# Designing a minibinder against a bacterial DUF6036 domain-containing protein

This site on a bacterial DUF6036 domain-containing protein poses a problem of mixed chemistry. A helix and the loop after it offer small hydrophobic patches, exposed backbone and a tyrosine ring, with acidic side chains around the edges. A binder has to cover the nonpolar parts without stranding polar groups that give up their water. All structures and binding effects described here are computed predictions, not measurements.

Target sequence: MNSQEFEHIVRAAAGITGQKEFIIIGSQSILGKFPDAPRVLRNSMELDLYPKDHPELADLISGCLGEYSTFHDTFKYYADGVSPATAILPTGWQHRLERFTSENTGGAVAYCLDPVDLAYAKLAAGRPKDIGYVVDLIRHRLIKPSALAGLIGQTEDSALREVLNERWQVVQAKKTPQDSPTIVSGIETPRGQSLGHPSSHNGAK

Starting design, a 76-residue helical minibinder: QAREKRIDARAAEEIYAKLKRLDSLLIELANSPNPEEIPEEAQEIFEEIFQLMERSPIDEKLLRRVRKLYRAFSAQ

This is the structural model for those sequences.
């Protein structure tokens, strides 16, 4: 999802619900802090959100703007109206929200997850694609591994903390002690990130 | 065997057409001063969809869409 698609959904959600403020979760919440995030982190065409002050209106978002709606058929992207309990988030996540608004949101405000809190929620969900998303966040240097490890360590629920640590080990195994692979589909800037990319098996040419 | 429970293509097309009409009705309801009323037309369309679903195997994604729309109308 790109920023124009994101903005369109937020504007449409505001029009449908009469609300001005939305909490954005899931993979496309990355656009709050990193509107030019690498393409591998923006593959989803689903924006997950709920009205901040009226979360009960989330079902209307899913109905009007959801997957297989006329909106989706027309634009090829869509919303999912989620509940506040949909994501498992660390203490303090609300204080770290990334505020986004523009002319194209029609006066609506999107509060996106901080990328470290997004990574925590992905570990808690724990599907293979969620683990891969966290690996990609680290490989593209959009989060510091120590920040995520800190949030995991602060988790009060010992059963949850144990699961998060186990999944964290899987993530770190895919991020060897070598430099992070530099895969820049949506980021134009750092040159040093290209190291290590081709050398394993492909670089012999 | 789950593959052999393929949906009736004609039934699926009929349900999709009904869902498009429901999309329009939901937008009208969202803009209405009386959002608590489910339009009679919408109730009739859902009844027709449920009858088609009882008689024909349907795709799980289509079932999810029907449920999401029904919830949206009911939450008004």
């Amino acid at each position: 999802m790109n920023s124009q698609e994101f903005e369109h959904i937020v504007r449409a959600a505001a029009g449908i619900t009469g609300q001005k403020e939305f909490i954005i979760i899931g993979s496309q919440s990355i656009l709050g802090k990193f509107p030019d995030a690498p393409r591998v982190l923006r593959n989803s065409m689903e924006l997950d959100l709920y009205p901040k002050d009226h979360p009960e209106l989330a079902d209307l978002i899913s109905g009007c703007l959801g997957e297989y709606s006329t909106f989706h058929d027309t634009f090829k992207y869509y919303a999912d109206g989620v509940s506040p309990a949909t994501a498992i988030l660390p203490t303090g996540w609300q204080h770290r929200l990334e505020r986004f608004t523009s002319e194209n949101t029609g006066g609506a405000v999107a509060y996106c997850l901080d990328p470290v809190d997004l990574a925590y929620a992905k570990l808690a969900a724990g599907r293979p694609k969620d683990i891969g998303y966290v690996v990609d966040l680290i490989r593209h240097r959009l989060i510091k591994p120590s920040a995520l490890a800190g949030l995991i360590g602060q988790t009060e629920d010992s059963a949850l903390r144990e699961v998060l640590n186990e999944r964290w080990q899987v993530v770190q195994a895919k991020k060897t002690p070598q430099d992070s692979p530099t895969i820049v589909s949506g980021i134009e800037t750092p040159r040093g990130q290209s190291l290590g990319h081709p050398s394993s098996h492909n670089g012999a040419k | 065997q789950a593959r052999e429970k393929r949906i009736d293509a004609r039934a699926a097309e009929e349900i999709y057409a009904k869902l498009k009409r429901l999309d329009s009705l939901l937008i009208e309801l969202a803009n209405s001063p009386n959002p608590e009323e489910i339009p009679e037309e919408a109730q009739e369309i859902f009844e027709e969809i449920f009858q088609l679903m009882e008689r024909s195997p349907i795709d799980e994604k289509l079932l999810r869409r029907v449920r999401k729309l029904y919830r949206a109308f009911s939450a008004q």

Mutations always refer to the binder, and each variant is built on the best design so far.

1. Upon R65L+A75K, the complex is predicted to form far less readily, and no reliable binding mode emerges. In the starting design, Arg65 on helix 3 hydrogen-bonds to the backbone of target Ser62 and Gly63 and lies against target Tyr68 and Ser69. Leucine cannot donate those bonds, a plausible cause, although lysine also replaces an alanine near target Asp59.

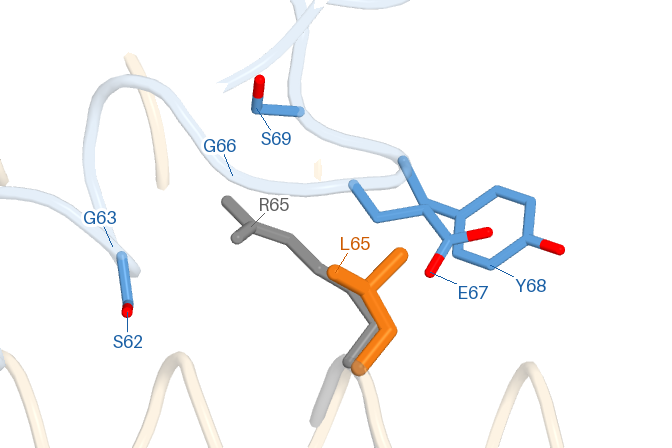
R65L laid onto the earlier design's pose near target Ser62, Gly63 and Tyr68, with the old side chain gray, the new one orange and target residues blue. Only one of the repeated predictions is pictured each time, with dashes for its possible hydrogen bonds; the text follows the consensus of the predictions, so the two can differ.

2. With L26F+L69G+Q76R in place, predicted binding is much weaker than for the starting design, and the binder's placement is uncertain. Binder Leu26, on helix 1, covers target Leu60, Gly63 and Cys64, while binder Leu69 rests on that same glycine. Phenylalanine may crowd the patch, and glycine may loosen helix 3. Binder Gln76 had little contact to lose.

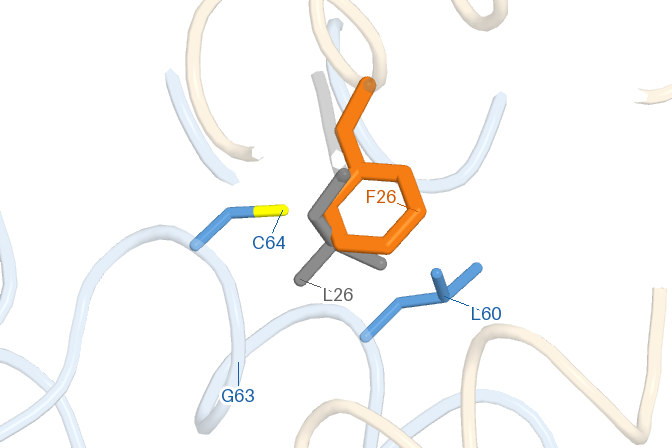
L26F with target Leu60, Gly63 and Cys64.

3. For K20R+D59E, predicted binding improves, and both mutations are carried forward. Binder Lys20 only grazed the target, whereas Arg20 packs against target Thr70 and forms a salt bridge with target Asp73. In a binder loop, Glu59 gains a hydrogen bond to target Tyr68. Both side chains are longer, so added reach may explain the gain.

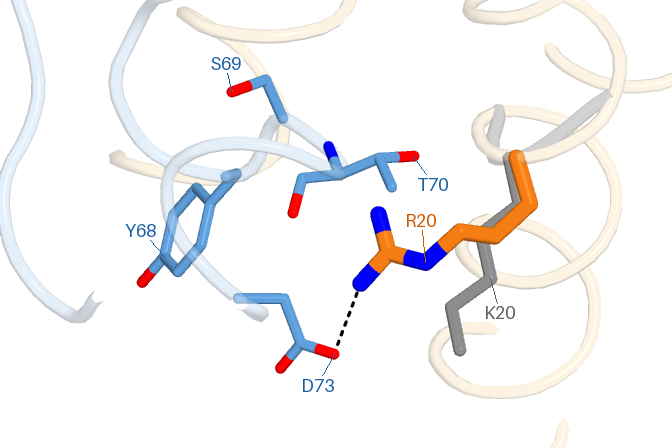
K20R with target Tyr68, Thr70 and Asp73.

4. K61A+R65N leaves predicted affinity severely compromised, without a dependable model of the complex. Binder Lys61 paired with target Glu67 and leaned on target Tyr68, and alanine has neither the charge nor the length for this. Asparagine can donate hydrogen bonds but is probably too short to stand in for binder Arg65.

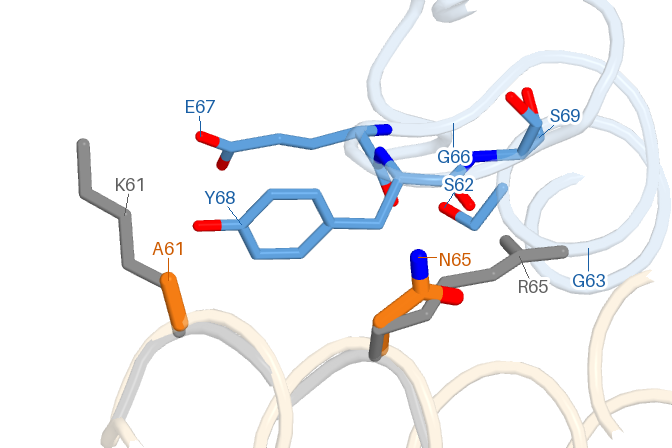
R65N and K61A laid onto the earlier design's pose near target Ser62, Gly63, Glu67 and Tyr68.

5. Upon K61M+R65D, the modelled complex forms far less readily and has no trustworthy arrangement. Methionine keeps the length of binder Lys61 but cannot pair with target Glu67. Aspartate would offer a negative charge to the backbone oxygens that accepted hydrogen bonds from binder Arg65, a likely mismatch.

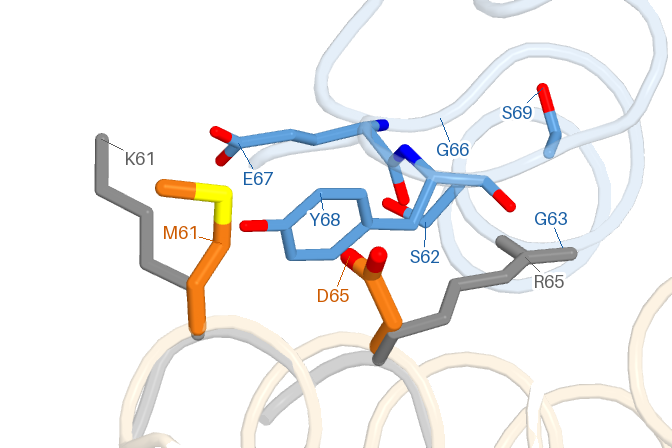
R65D and K61M laid onto the earlier design's pose near target Ser62, Gly63, Glu67 and Tyr68.

6. With I27A+R65H in place, predicted binding is much weaker than for the best design so far, and docking is uncertain. Binder Ile27 only brushed target Cys64, so suspicion falls mainly on histidine, which is shorter than arginine and usually uncharged.

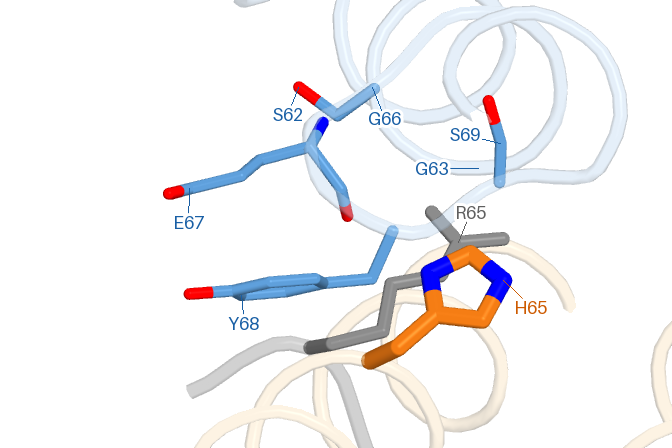
R65H with target Ser62, Gly63, Tyr68 and Ser69.

7. For L26I+K61Q+L69P+A72E, predicted binding deteriorates sharply, leaving no credible binding mode. Proline probably disrupts helix 3, and glutamine gives up the salt bridge to target Glu67. Binder Glu72 would bring negative charge near target Asp59, while isoleucine reshapes the contact with target Leu60, Gly63 and Cys64. Any of these could contribute.

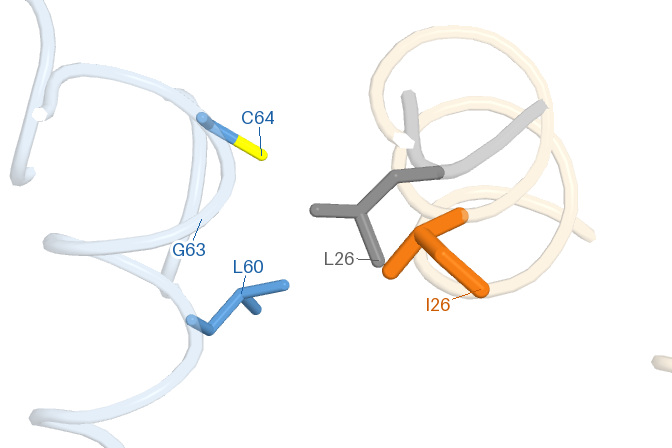
L26I laid onto the earlier design's pose near target Leu60, Gly63 and Cys64.

8. With A30F+K61H+L62H, expected affinity falls steeply, and the binder cannot be placed with confidence. Binder Ala30 sat against target Leu60, where an aromatic ring may not fit. The histidines replace the binder lysine that paired with target Glu67 and a leucine at the fringe of target Tyr68, so bulk is not the only suspect.

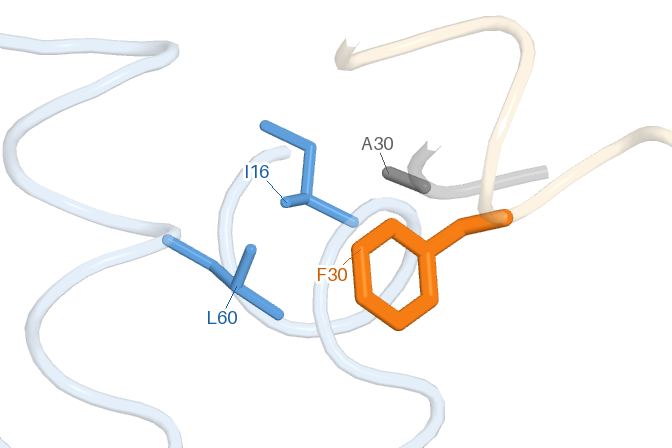
A30F with target Ile16 and Leu60.

9. Upon A30I+L69V+Q76A, the complex is predicted to form more readily, and this becomes the best design so far. Binder Ile30 meets target Leu60 with more hydrocarbon than alanine offered. Binder Val69 withdraws from target Gly63, and Ala76 remains peripheral. Meanwhile, binder Arg71 and Ala75 settle against target Asp59 and Leu60, respectively, suggesting that the mutations together let helix 3 seat better.

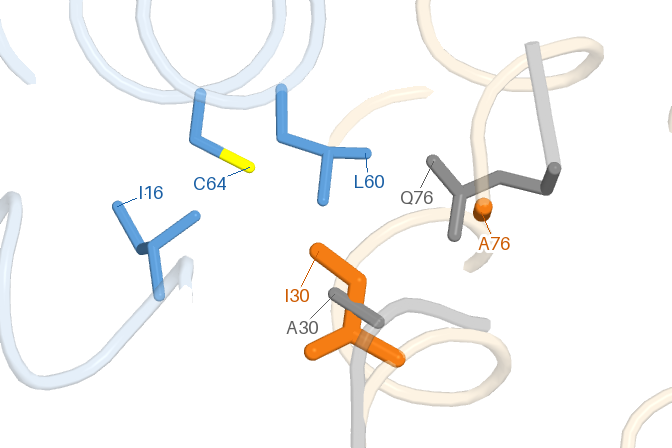
A30I and Q76A with target Ile16, Leu60 and Cys64.

10. With D23N+R65Q+R71Y in place, predicted binding is far weaker than for the best design so far. Binder Asn23 keeps aspartate's hydrogen bonds to target Thr70 and adds backbone bonds nearby. Binder Gln65 still bonds to target Ser62 but trades Gly63 for the Glu67 backbone, and binder Tyr71 loses the salt bridge to target Asp59. Removing positive charge from this acidic site may outweigh the new bonds.

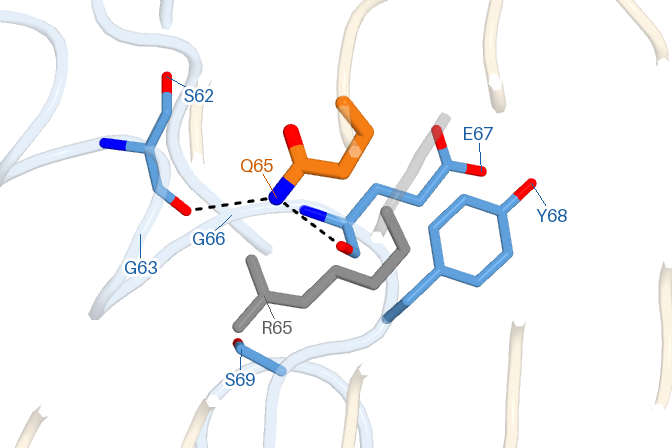
R65Q with target Ser62, Gly63, Glu67 and Tyr68.

11. For Y16L+E59D+R65Y+K68R, modelled binding deteriorates greatly. Binder Tyr65 lies along the target loop and bonds to the Gly63 backbone, but no longer to Ser62. Binder Arg68 keeps lysine's salt bridge to target Asp80 yet approaches the like charge of target Lys205. Either could be costly, while binder Leu16 and Asp59 both contact target Tyr68.

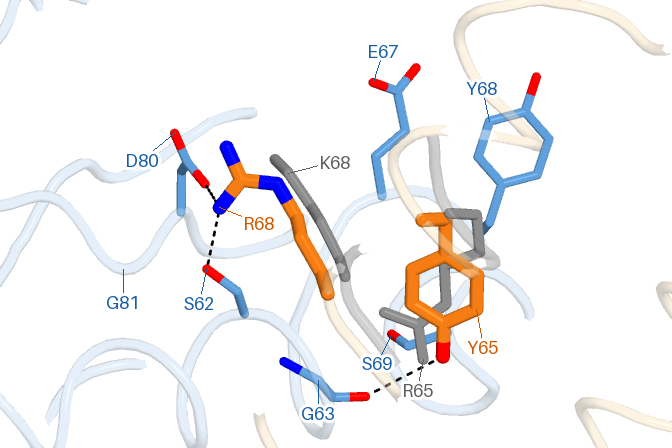
R65Y and K68R with target Ser62, Gly63, Tyr68 and Asp80.

12. E14Q+Y16L+E59D+R65F lowers predicted affinity, though less drastically than the previous variant. Binder Phe65 spreads over target Gly63 and the loop from Gly66 to Ser69 without hydrogen bonding, and binder Asp23 loses its bonds to target Thr70. Packing apparently makes up only part of the deficit. On the binder, Leu16 slips back from target Tyr68, Asp59 bonds to it, and Gln14 stays outside the interface.

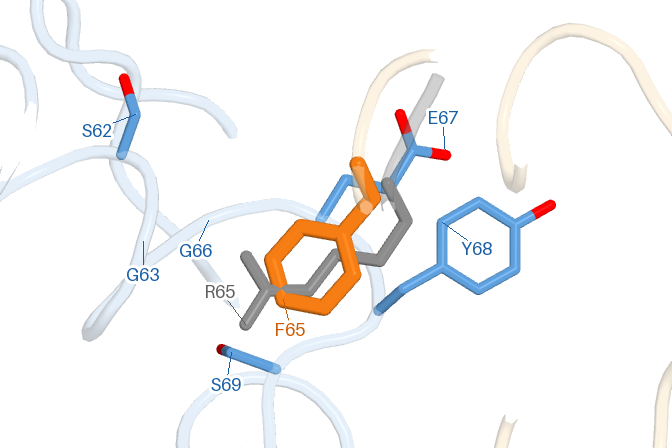
R65F with target Gly63, Gly66, Glu67, Tyr68 and Ser69.

13. Upon R20K+I27M+E59Q+K68E, the complex is predicted to form about as readily, and the mutations are not kept. Binder Glu68 faces target Asp80 with like charge instead of a salt bridge, Gln59 loses a faint contact, and Met27 still covers target Cys64. Gains may offset the losses: binder Lys20 bonds to the backbone of target Tyr68 and Ser69 and pairs with target Asp73, which binder Tyr16 now also reaches.

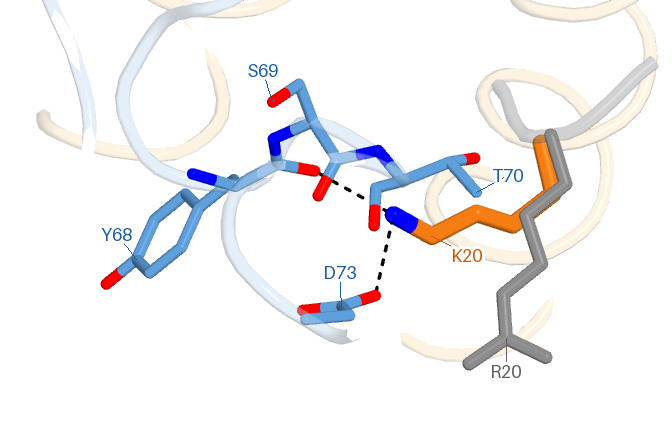
R20K with target Tyr68, Ser69 and Asp73.

14. With R20Q+L62Y+A76V in place, predicted binding is about the same as for the best design so far, which is retained. Binder Arg20 only skims target Thr70 and Asp73 in that design, and glutamine does likewise. Binder Tyr62 makes no lasting contact, Val76 touches target Leu60, and Tyr16 bonds to target Asp73. The mutated positions appear tolerant.

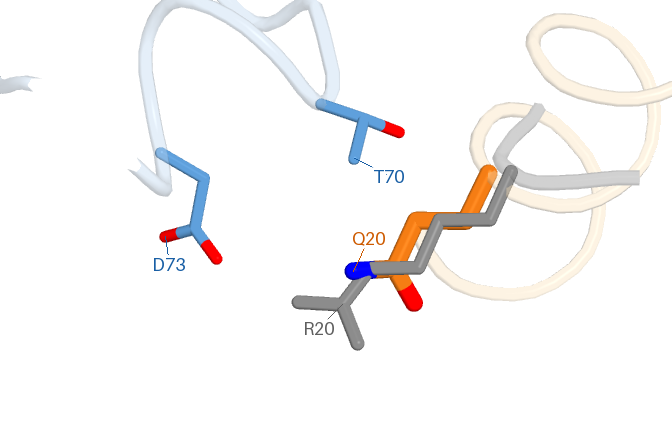
R20Q with target Thr70 and Asp73.

15. For D23E+L62R+R65K, predicted binding deteriorates severely. Binder Glu23 preserves the bonds to target Thr70, and binder Arg62 has no steady partner. Binder Lys65 bonds to the target Glu67 backbone, abandoning arginine's contacts with Ser62, Gly63, Tyr68 and Ser69. Positive charge alone seems insufficient here without the flat guanidinium group, which can both pack and donate hydrogen bonds.

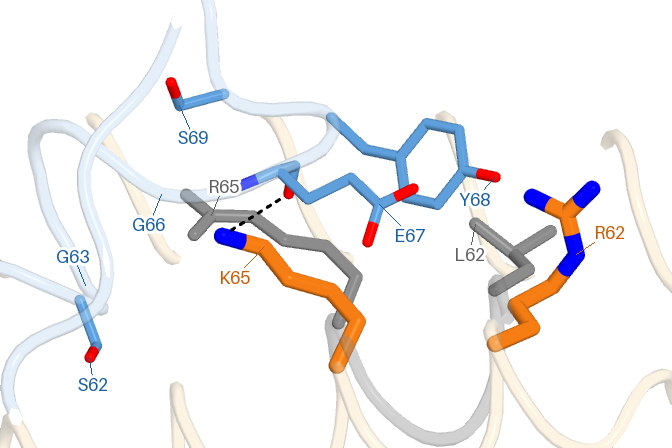
R65K and L62R with target Ser62, Gly63, Glu67 and Tyr68.

16. D23E+E47D+E60P+K61R improves predicted affinity, and the whole set is carried forward. Binder Glu23 holds target Thr70 and adds packing against target Ser69, while binder Arg61 keeps lysine's contacts with target Glu67 and Tyr68. Binder Asp47 and Pro60 stay clear of the target, though proline may steady the start of helix 3. Binder Arg71 loses its salt bridge, so contacts explain the gain only partly. Since D23E also appears here, it probably did not drive the previous variant's loss.

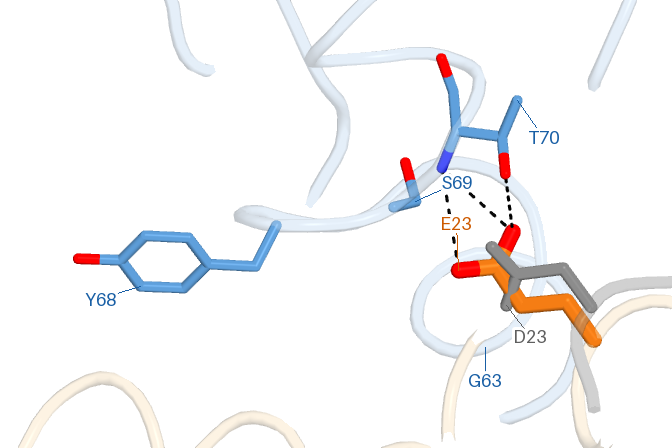
D23E with target Ser69 and Thr70.

17. Upon A9K+R21Q+K68N, the complex is predicted to form less readily. Binder positions 9 and 21 lie outside the interface. Binder Asn68 still touches target Ser62 but loses the salt bridge to target Asp80. That may matter, but variant 13 tolerated glutamate here among other changes, so the bridge is not clearly responsible.

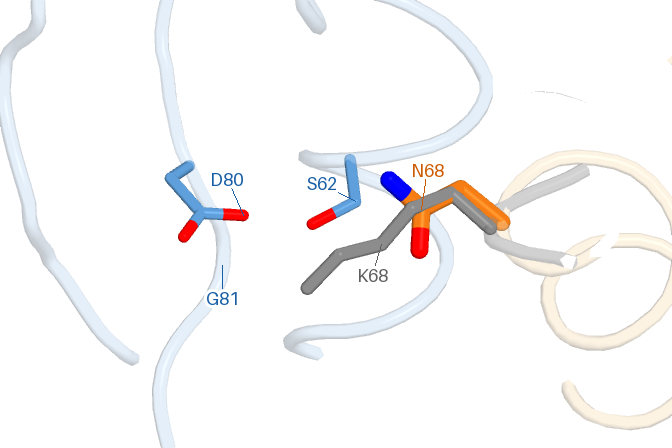
K68N with target Ser62 and Asp80.

The best design overall is variant 16, which carries K20R+D23E+A30I+E47D+D59E+E60P+K61R+L69V+Q76A. It is predicted to bind far better than the starting design, with a confidently modelled interface.

Final design: QAREKRIDARAAEEIYAKLRRLESLLIELINSPNPEEIPEEAQEIFDEIFQLMERSPIEPRLLRRVRKVYRAFSAA

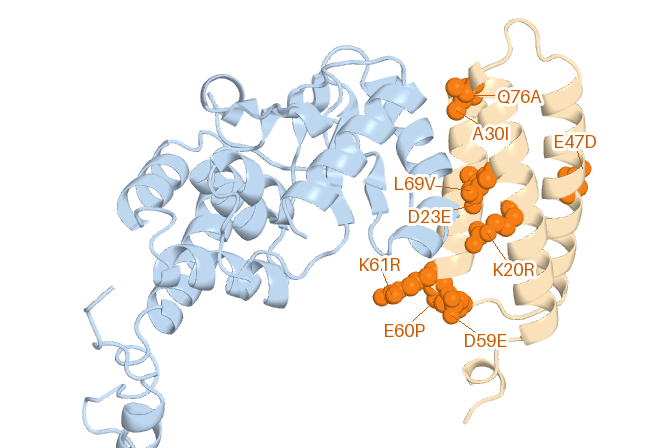
The whole final complex, with the target pale blue, the binder pale orange and side chains that differ from the start shown as orange spheres.

Above all, the predictions favor arginine at binder position 65, bonding to the backbone of target Ser62 and Gly63 while packing against target Tyr68 and Ser69. Every variant replacing it fares worse, although none changes it alone. They also favor lysine or arginine at binder position 61 for target Glu67, and an acidic residue at position 23 to hydrogen-bond with target Thr70. Binder Tyr16 and Glu59 complete the contacts around target Tyr68.

The patch formed by target Leu60, Gly63 and Cys64 appears to suit aliphatic side chains such as binder Leu26 and Ile30, supported by Ala75. At the edges, binder Arg20 and Lys68 complement target Asp73 and Asp80, but each can be replaced in some combinations. The predictions argue against removing the charge at binder position 61 and, more tentatively, against phenylalanine at 26 or 30 and glycine or proline at 69, within helix 3.